# How a Nanobody Engages a DUF6894 Domain: Lessons Loop by Loop

## The target and the starting nanobody

The target was a DUF6894 domain-containing protein from the bacterium Sphingomonas, a compact chain of 79 residues that carries many acidic side chains and many arginines. The sequence may be one domain of a longer protein.

Target sequence: MPRFYLHVFNDASVLDTEGSELPDLEAAARDAVQGIRELIAEEVVAGRPISRQHRIEIQDEDGAHLRTVFFGDVLRLRD

The binder was a nanobody, a single antibody domain that usually meets its target through three loops: CDR1, CDR2 and CDR3. Binder residues are numbered straight along the chain, not by an antibody scheme.

Starting nanobody: QVQLQESGGGLVQPGGSLRLSCAASGTDSDLNYSGWYRQAPGKERELVASIGSFDYTEYAESVEGRFTISRDNVKNTLYLQMNSLKPEDTAMYYCRDEIDDSWGQGTQVTVSS

Here is the predicted structure of the unmutated complex.
């Protein structure tokens, strides 16, 4: 299975040095969405603000950029 | 449940243009992070274009400069403007809600002289 690297760019910027073996990019994107959900929940519990511009960037083994998923993509708010 | 319906496909000559539409319905659909995919016979399905927050767009290298993704949040509709079409663009085109992992049934685009 290919290996994908899901780097978190928030205030601290956390690089994924181990990566994950996943069947395809779409599986990696789903993991990115779920990871963002968990990070947002942590910030809400802590009473900290959410930045829509924080993101996960997905790269392959060669460091090529494959996908960007913003926190703002995942966050859902209704009036 | 998100329901997605593509339209606008057809037969076109090389160099021609088509505009695909994807109407989203259902209680949870907002097309905030969505995209167009295509699958040619015998090939794997591939991302063509995506649009997300801040109108951030990403395109497959093979279509960049020729295709434009956009959306209309009032109509809850995703669009793909396809210009300078080539025979290699022939495929079934699908829209996808990336957050809900929902797919439409597809619309056929055929580029042939």
């Amino acid at each position: 299975m290919p290996r994908f690297y899901l780097h978190v760019f928030n205030d601290a910027s956390v690089l994924d040095t181990e990566g994950s073996e996943l069947p395809d990019l779409e599986a990696a994107a789903r993991d990115a969405v779920q990871g963002i959900r968990e990070l947002i929940a942590e910030e809400v519990v802590a009473g900290r603000p959410i930045s829509r511009q924080h993101r996960i960037e997905i790269q392959d083994e060669d460091g090529a950029h494959l996908r960007t998923v913003f926190f703002g993509d995942v966050l859902r708010l209704r009036d | 449940q998100v329901q997605l319906q593509e339209s606008g496909g057809g037969l076109v000559q090389p160099g021609g243009s088509l505009r695909l539409s994807c109407a989203a319905s259902g209680t949870d659909s907002d097309l905030n992070y969505s995209g167009w995919y295509r699958q040619a016979p015998g090939k794997e399905r591939e991302l063509v274009a995506s649009i997300g927050s801040f109108d951030y767009t990403e395109y497959a290298e093979s279509v960049e400069g020729r295709f434009t993704i956009s959306r209309d949040n009032v109509k809850n509709t995703l669009y793909l403007q396809m210009n300078s079409l080539k025979p290699e663009d022939t495929a079934m085109y699908y829209c996808r809600d990336e957050i809900d992992d929902s797919w439409g049934q597809g619309t056929q685009v055929t580029v042939s002289s």

The starting design had an acidic CDR1, a CDR2 with two aromatic residues (Phe54 and Tyr56), and a short CDR3 mixing acids with one arginine and one isoleucine. The model did not place it on the target reliably, so its contacts could not be read with any trust. The structures were computed, and the binding effects given here, plausible as they may be, are likewise predictions and not measurements.

Each variant was compared with the baseline, meaning the best design up to that point.

## CDR2, residues 52 to 58

The first variant carried the mutation Ser53 to Asn in CDR2, and it was predicted to bind more weakly than the baseline. Neither version was placed dependably, so no lost or gained contact can be named. Asparagine is still polar and uncharged but larger than serine, so the added size may have been unwelcome. The baseline kept Ser53.

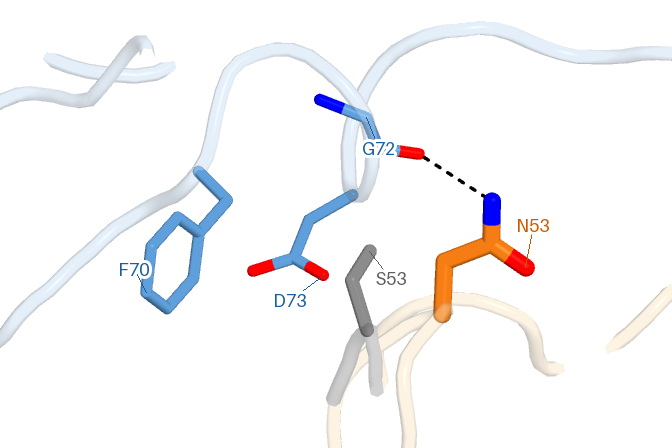
Close-up of Ser53 to Asn, with the old side chain in gray, the new one in orange, and the target's Phe70, Gly72 and Asp73 in blue. Only one of the repeated predictions is pictured each time, with dashes for its possible hydrogen bonds; the text follows the consensus of the predictions, so the two can differ.

The next variant changed the same residue, Ser53 to Tyr. It too was predicted to bind more weakly, and serine stayed. Tyrosine brings a large aromatic ring where serine has only a small hydroxyl group. With no trustworthy placement before or after, crowding is a reasonable suspicion, not an observation.

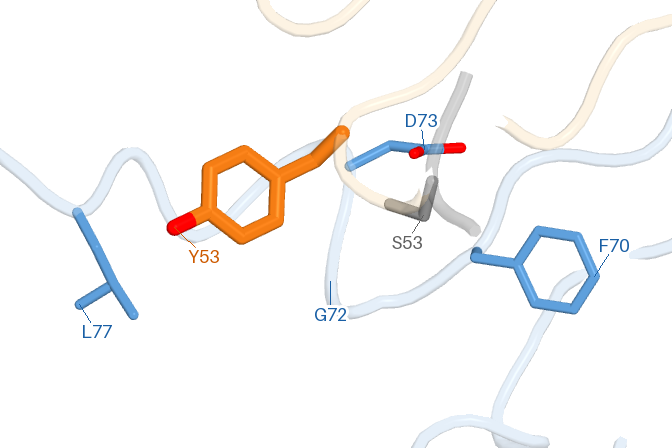
Close-up of Ser53 to Tyr, with the target's Phe70, Gly72, Asp73 and Leu77.

Two CDR2 mutations then came together: Phe54 to Thr and Tyr56 to Asn. This variant was predicted to bind more weakly than the baseline, which kept both aromatics. The pair replaced two large rings with small polar side chains, and the likely cost was apolar surface for packing. The contacts were unresolved, and the test could not say which position mattered more.

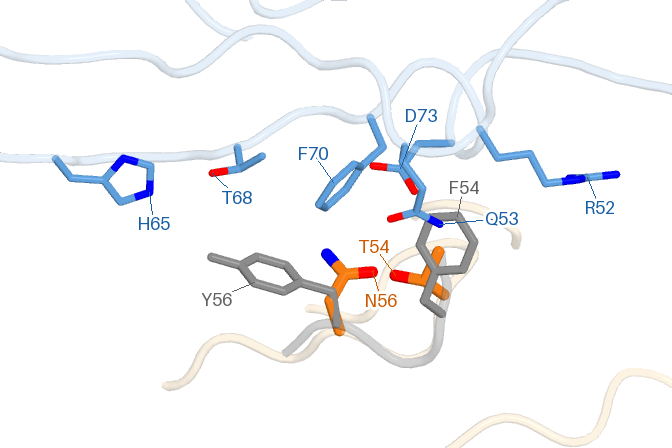
Close-up of Phe54 to Thr and Tyr56 to Asn, with the target's Arg52, Gln53, His65, Thr68, Phe70 and Asp73.

Another double variant joined Asp28 to Gly in CDR1 with Ser53 to Lys in CDR2. Its predicted binding was weaker, and neither mutation was carried forward. One removed a negative charge and the other added a long, positive side chain. Either could have done the harm, and the uncertain placement gave no help in separating them.

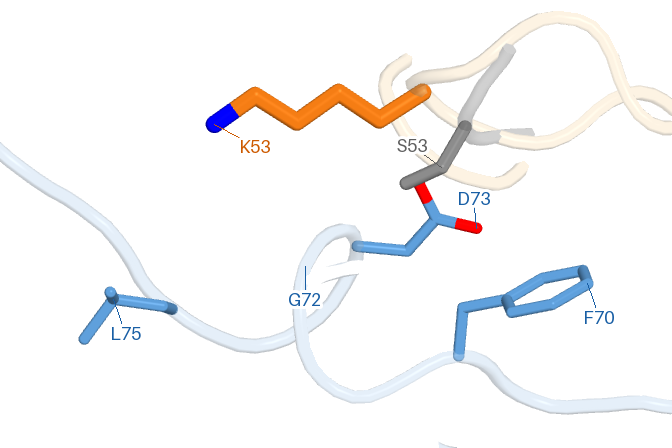
Close-up of Ser53 to Lys, with the target's Phe70, Gly72, Asp73 and Leu75.

Ser53 to His was tried alone, and this variant was also predicted to bind more weakly than the baseline. Histidine can form hydrogen bonds, as serine can, but its ring is much bulkier. That fits the idea that position 53 prefers a small residue, although the contacts themselves remained unknown. Serine was retained.

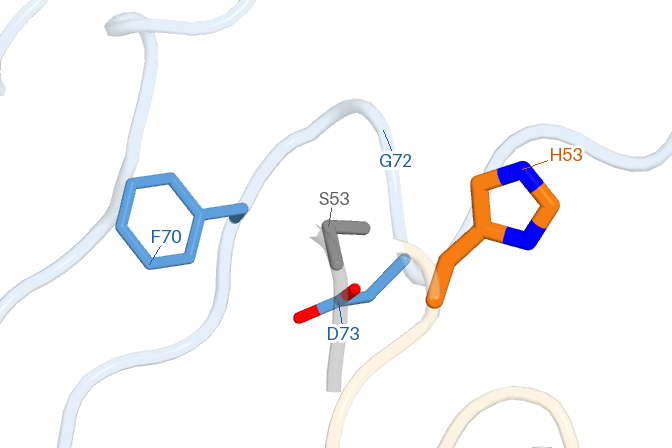
Close-up of Ser53 to His, with the target's Phe70, Gly72 and Asp73.

At the far end of CDR2, the mutation Glu58 to Asn gave a variant predicted to bind more weakly, so the glutamate stayed. Asparagine is shorter and has no charge. On a target with many arginines, losing a negative charge could plausibly hurt, but no reliable contact was available to confirm it.

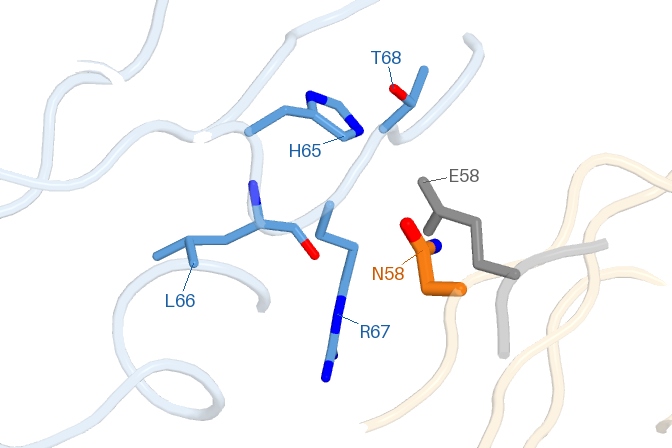
Close-up of Glu58 to Asn, with the target's His65, Leu66, Arg67 and Thr68.

## CDR1 and the loops beside it

A variant with two CDR1 mutations, Thr27 to Arg and Tyr33 to Ile, was predicted to bind more weakly than the baseline. The first added a positive charge; the second kept a greasy side chain but gave up the aromatic ring and its hydroxyl. Loss of the ring may have contributed, though the pair was never split and the placement stayed unclear. Both original residues were kept.

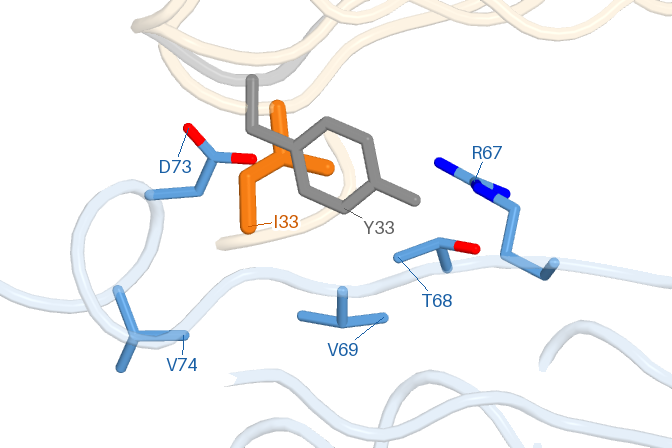
Close-up of Tyr33 to Ile, with the target's Arg67, Thr68, Val69, Asp73 and Val74.

Tyr33 to Gly in CDR1 was then combined with Tyr56 to Ser in CDR2. This variant, too, was predicted to bind more weakly, and the baseline did not change. Two aromatic side chains disappeared at once, so a loss of packing surface is the simplest inference. How much each tyrosine contributed could not be told.

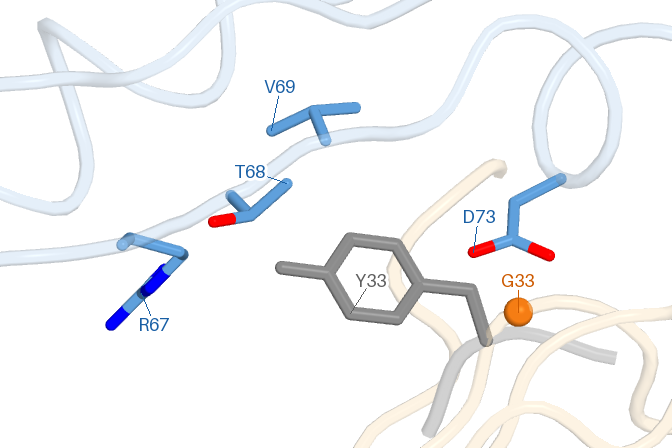
Close-up of Tyr33 to Gly, with the target's Arg67, Thr68, Val69 and Asp73.

Gly52 to Tyr put a large ring at a CDR2 position that had no side chain at all. The variant was predicted to bind more weakly than the baseline, which kept its glycine. Added bulk may have disturbed the loop or its fit against the target, but no dependable contacts existed to show which.

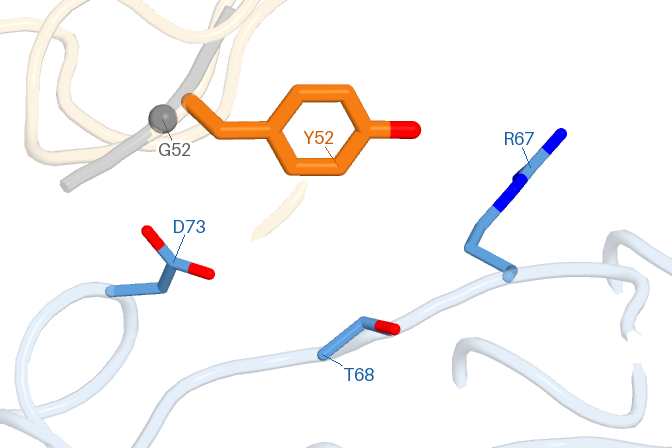
Close-up of Gly52 to Tyr, with the target's Arg67, Thr68 and Asp73.

Glu58 to Tyr in CDR2 was paired with Ile99 to Ser in CDR3, and the result was a variant with weaker predicted binding. It was set aside. One mutation removed a negative charge, the other an apolar side chain. Both losses could matter on this target, and the test did not distinguish them.

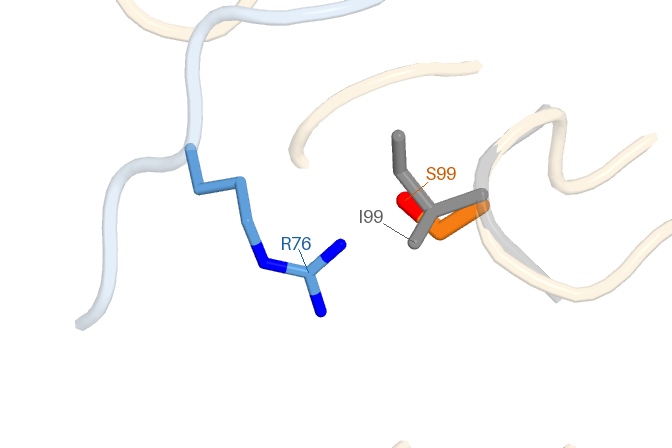
Close-up of Ile99 to Ser, the old binder laid onto the new pose, with the target's Arg76.

The CDR1 mutation Ser34 to Val produced a variant predicted to bind more tightly than the baseline, and it became the new baseline. The model now placed the nanobody on the target with confidence. Yet Val34 itself made no lasting contact there, so contacts do not explain the gain. An indirect effect, through the nanobody's own packing, is possible but was not shown.

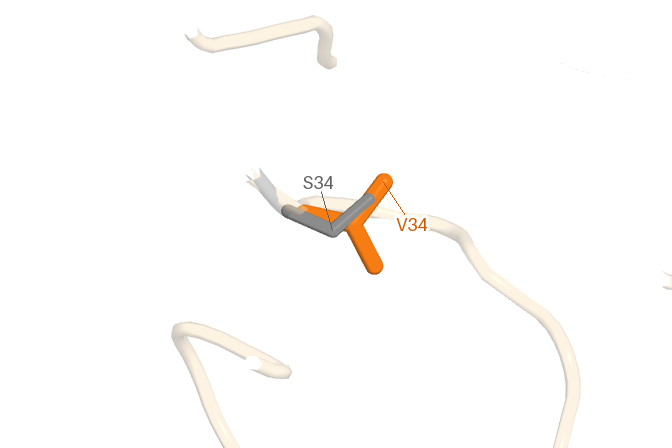
Close-up of Ser34 to Val, where no target residue is close enough to be drawn.

With a dependable placement in hand, contacts could be compared. The next variant combined Asn32 to Lys in CDR1 with Tyr56 to Ser in CDR2, and it was predicted to bind far more weakly. In the baseline, the Asn32 side chain hydrogen-bonded to the backbone of the target's Gly72 and Asp73. Tyr56 hydrogen-bonded to Thr68 and packed against Thr68 and Phe70. In the variant the reliable placement was gone, and with it any readable contact. Losing the aromatic packing probably hurt, but the lysine may have been just as damaging. Neither mutation was kept.

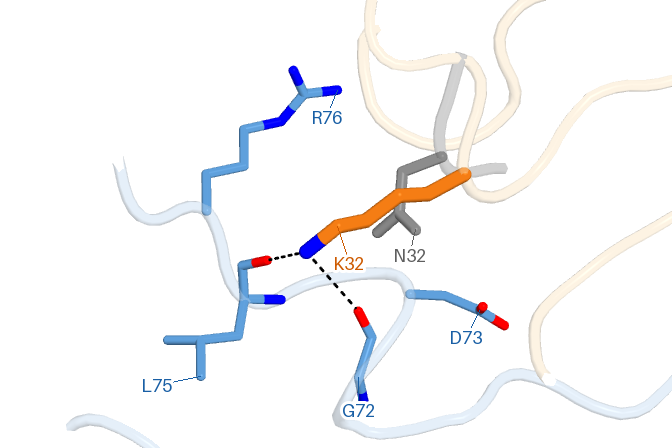
Close-up of Asn32 to Lys, with the target's Gly72, Asp73, Leu75 and Arg76.

## CDR3 and its partners

In CDR3, the mutation Asp97 to Gln gave a variant predicted to bind more tightly, and it was carried forward. Asp97 had made no stable contact with the target; Gln97 made only a marginal one with Arg76. Meanwhile Tyr33 lost its packing against the target's Val69. These small changes do not account for the improvement, so its cause stays open.

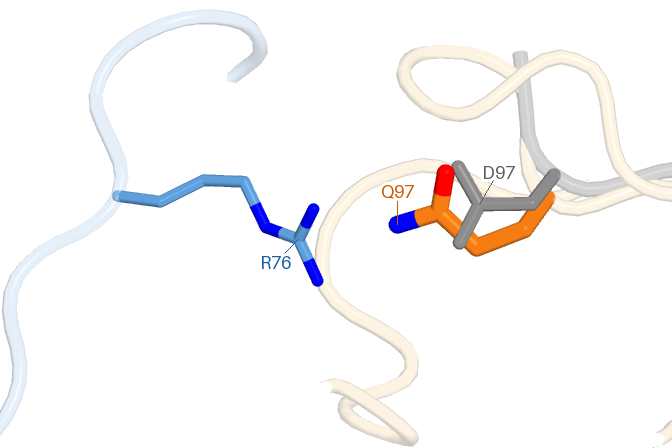
Close-up of Asp97 to Gln, with the target's Arg76.

Tyr56 to Phe in CDR2 then came together with Glu98 to Met in CDR3. The variant was predicted to bind more tightly than the baseline and replaced it. Phe56 gave up the hydrogen bond to Thr68 but kept the packing on Thr68 and Phe70. Glu98 had sat near the target's Glu26, two negative charges side by side; Met98 ended that clash and lightly touched Arg67. Relief of the repulsion is a plausible reason, though no variant tested the two mutations separately. The new arrangement also had a cost, since the binder's Arg96 now lay near Arg67, another positive charge.

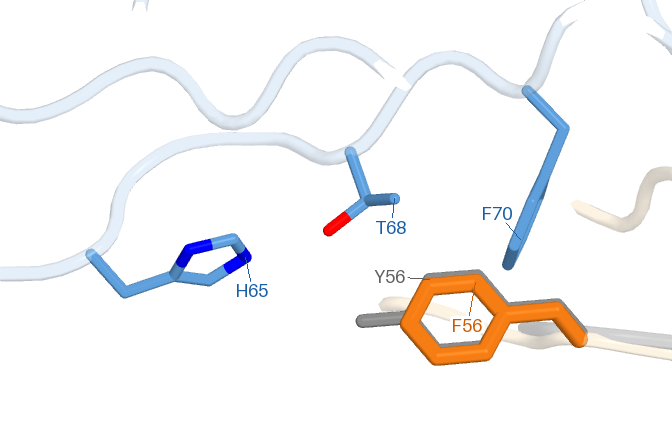
Close-up of Tyr56 to Phe, with the target's His65, Thr68 and Phe70.

Tyr33 to Arg in CDR1 was tested with Asp100 to Glu in CDR3, and this variant was predicted to bind far more weakly. Tyr33 had packed against the target's Asp73, while Asp100 had formed a salt bridge with Arg76. Glutamate keeps the negative charge but is longer; arginine replaces an aromatic ring with a flexible, charged chain. The confident placement was lost, so the fate of each contact is unknown. Losing the ring may have been part of the problem, but the two effects cannot be separated. Tyr33 and Asp100 stayed.

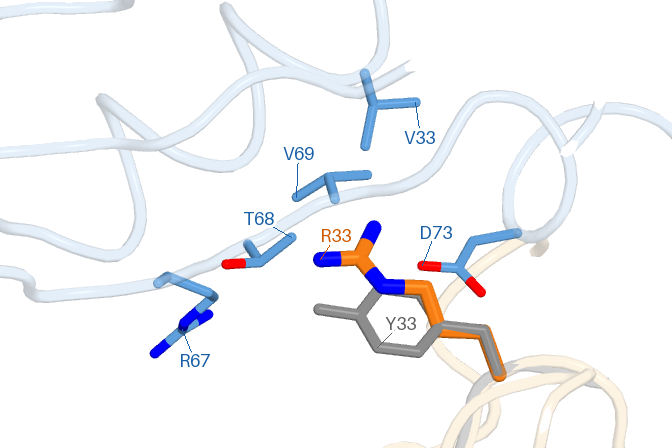
Close-up of Tyr33 to Arg, the variant laid onto the earlier design's pose, with the target's Val33, Arg67, Thr68, Val69 and Asp73.

Back in CDR2, Gly52 to Lys was combined with Phe56 to Tyr, which restored the original residue at position 56. The predicted binding was far weaker, and the baseline kept Gly52 and Phe56. Lys52 was not idle: it hydrogen-bonded to the backbone of Thr68 and packed on Phe70, where Gly52 had only grazed Asp73. But Tyr56 kept packing on Phe70 alone, no longer on Thr68, and the Ser53 side chain lost its hydrogen bonds to the backbone of Gly72 and Asp73. An unfavorable closeness between the binder's Glu44 and the target's Asp24 also vanished. The new contacts apparently did not repay the loss of the serine's bonds.

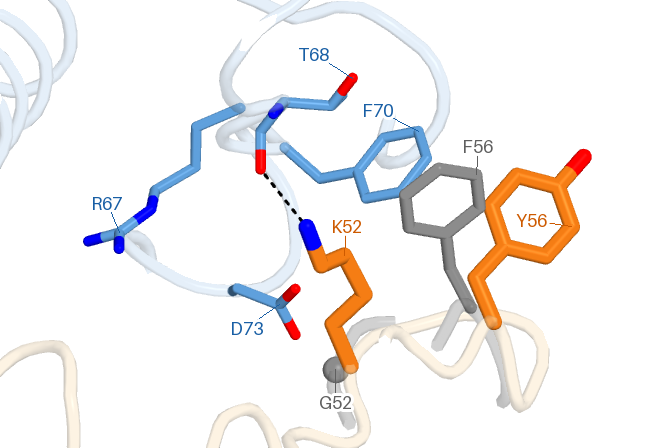
Close-up of Gly52 to Lys and Phe56 to Tyr, with the target's Arg67, Thr68, Phe70 and Asp73.

## CDR1 and the base of CDR3

Asp28 to Phe in CDR1 gave a variant predicted to bind about as tightly as the baseline, so Asp28 was retained. The aspartate had formed a salt bridge with the target's Arg78. Phenylalanine could not, but it packed against Arg78 instead, and its backbone hydrogen-bonded to Arg76. One kind of contact seems to have made up for the other.

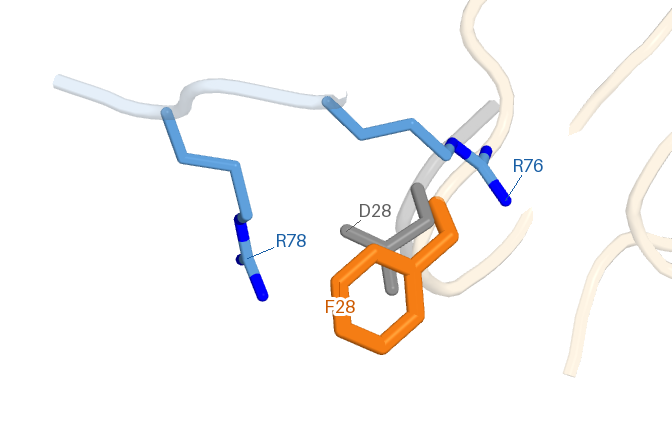
Close-up of Asp28 to Phe, with the target's Arg76 and Arg78.

The neighboring mutation, Ser29 to Ala, also left the predicted binding essentially unchanged, and the baseline stood. Neither serine nor alanine held a stable contact with the target. Removing the hydroxyl therefore cost nothing visible, as expected for a side chain the interface did not use.

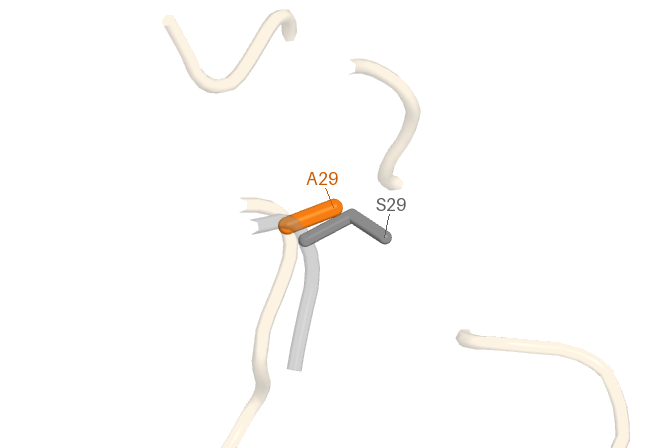
Close-up of Ser29 to Ala, where no target residue is close enough to be drawn.

At the start of CDR3, Arg96 to Ile made a variant predicted to bind more weakly than the baseline. Arg96 had formed a salt bridge with the target's Glu26, while also lying uncomfortably near Arg67. Isoleucine ended both relationships and made no stable contact of its own, and the strained closeness of Glu44 to Asp24 disappeared as well. The lost salt bridge probably outweighed the relief from repulsion. Arg96 was kept.

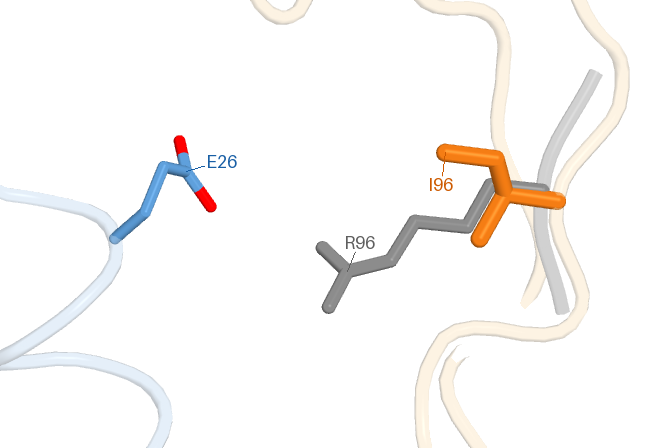
Close-up of Arg96 to Ile, with the target's Glu26.

## The assembled interface

The best design was therefore the one carrying Ser34 to Val, Asp97 to Gln, Tyr56 to Phe and Glu98 to Met. It was predicted to bind far more tightly than the starting nanobody, and its placement was confident.

Final nanobody: QVQLQESGGGLVQPGGSLRLSCAASGTDSDLNYVGWYRQAPGKERELVASIGSFDFTEYAESVEGRFTISRDNVKNTLYLQMNSLKPEDTAMYYCRQMIDDSWGQGTQVTVSS

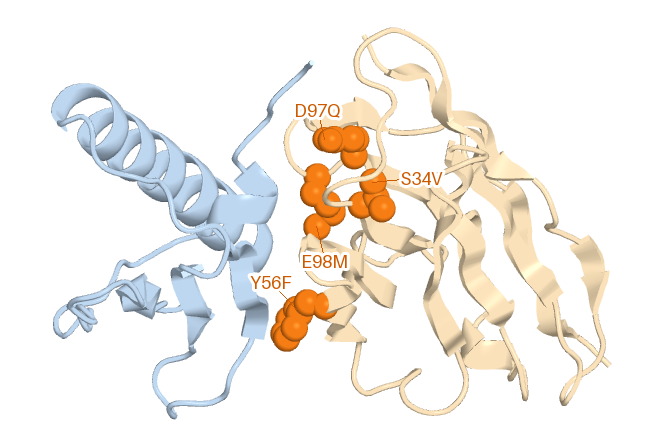
The whole final complex, with the target in pale blue, the binder in pale orange, and the side chains that differ from the start as orange spheres.

## What this target wants from a binder

The predictions favor a nanobody that uses all three loops. In CDR2, position 53 should stay small and polar: Ser53 packed on Phe70 and hydrogen-bonded around Gly72 and Asp73, and every larger replacement was predicted to be weaker, though lysine was tried only alongside another mutation. Position 52 seems best left as glycine, with the same reservation about lysine.

Positions 54 and 56 favor aromatic side chains. Phe54 packed on Arg52, Gln53 and Phe70, and Phe56 on Thr68 and Phe70. Small polar replacements did poorly, always in combination with other mutations. Whether phenylalanine truly beats tyrosine at 56 was never isolated. Glutamate suits position 58, where it hydrogen-bonded to His65 and the backbone of Thr68 and packed on Arg67.

In CDR1, Asn32 reached the backbone of Gly72 and Asp73, and Tyr33 packed on Asp73. Keeping both is the safer choice, although their replacements were tested only in pairs. Acids suit the arginines nearby: Asp30 paired with Arg76 and Asp28 with Arg78, though phenylalanine served about equally well at 28. Valine at 34 helped without touching the target.

In CDR3, a positive residue at 96 answers Glu26. An apolar residue at 99 packs on Val33, Asp73 and Val74, and an acid at 100 pairs with Arg76; the evidence from mutations at these two is tangled with other changes. Glutamine at 97 was favored for reasons the contacts do not reveal.

What to avoid is bulk at 52 and 53, loss of the aromatic surface in CDR2, and, more tentatively, an acid at 98 facing Glu26. A new contact is worth little if it disturbs the bonds around Gly72 and Asp73.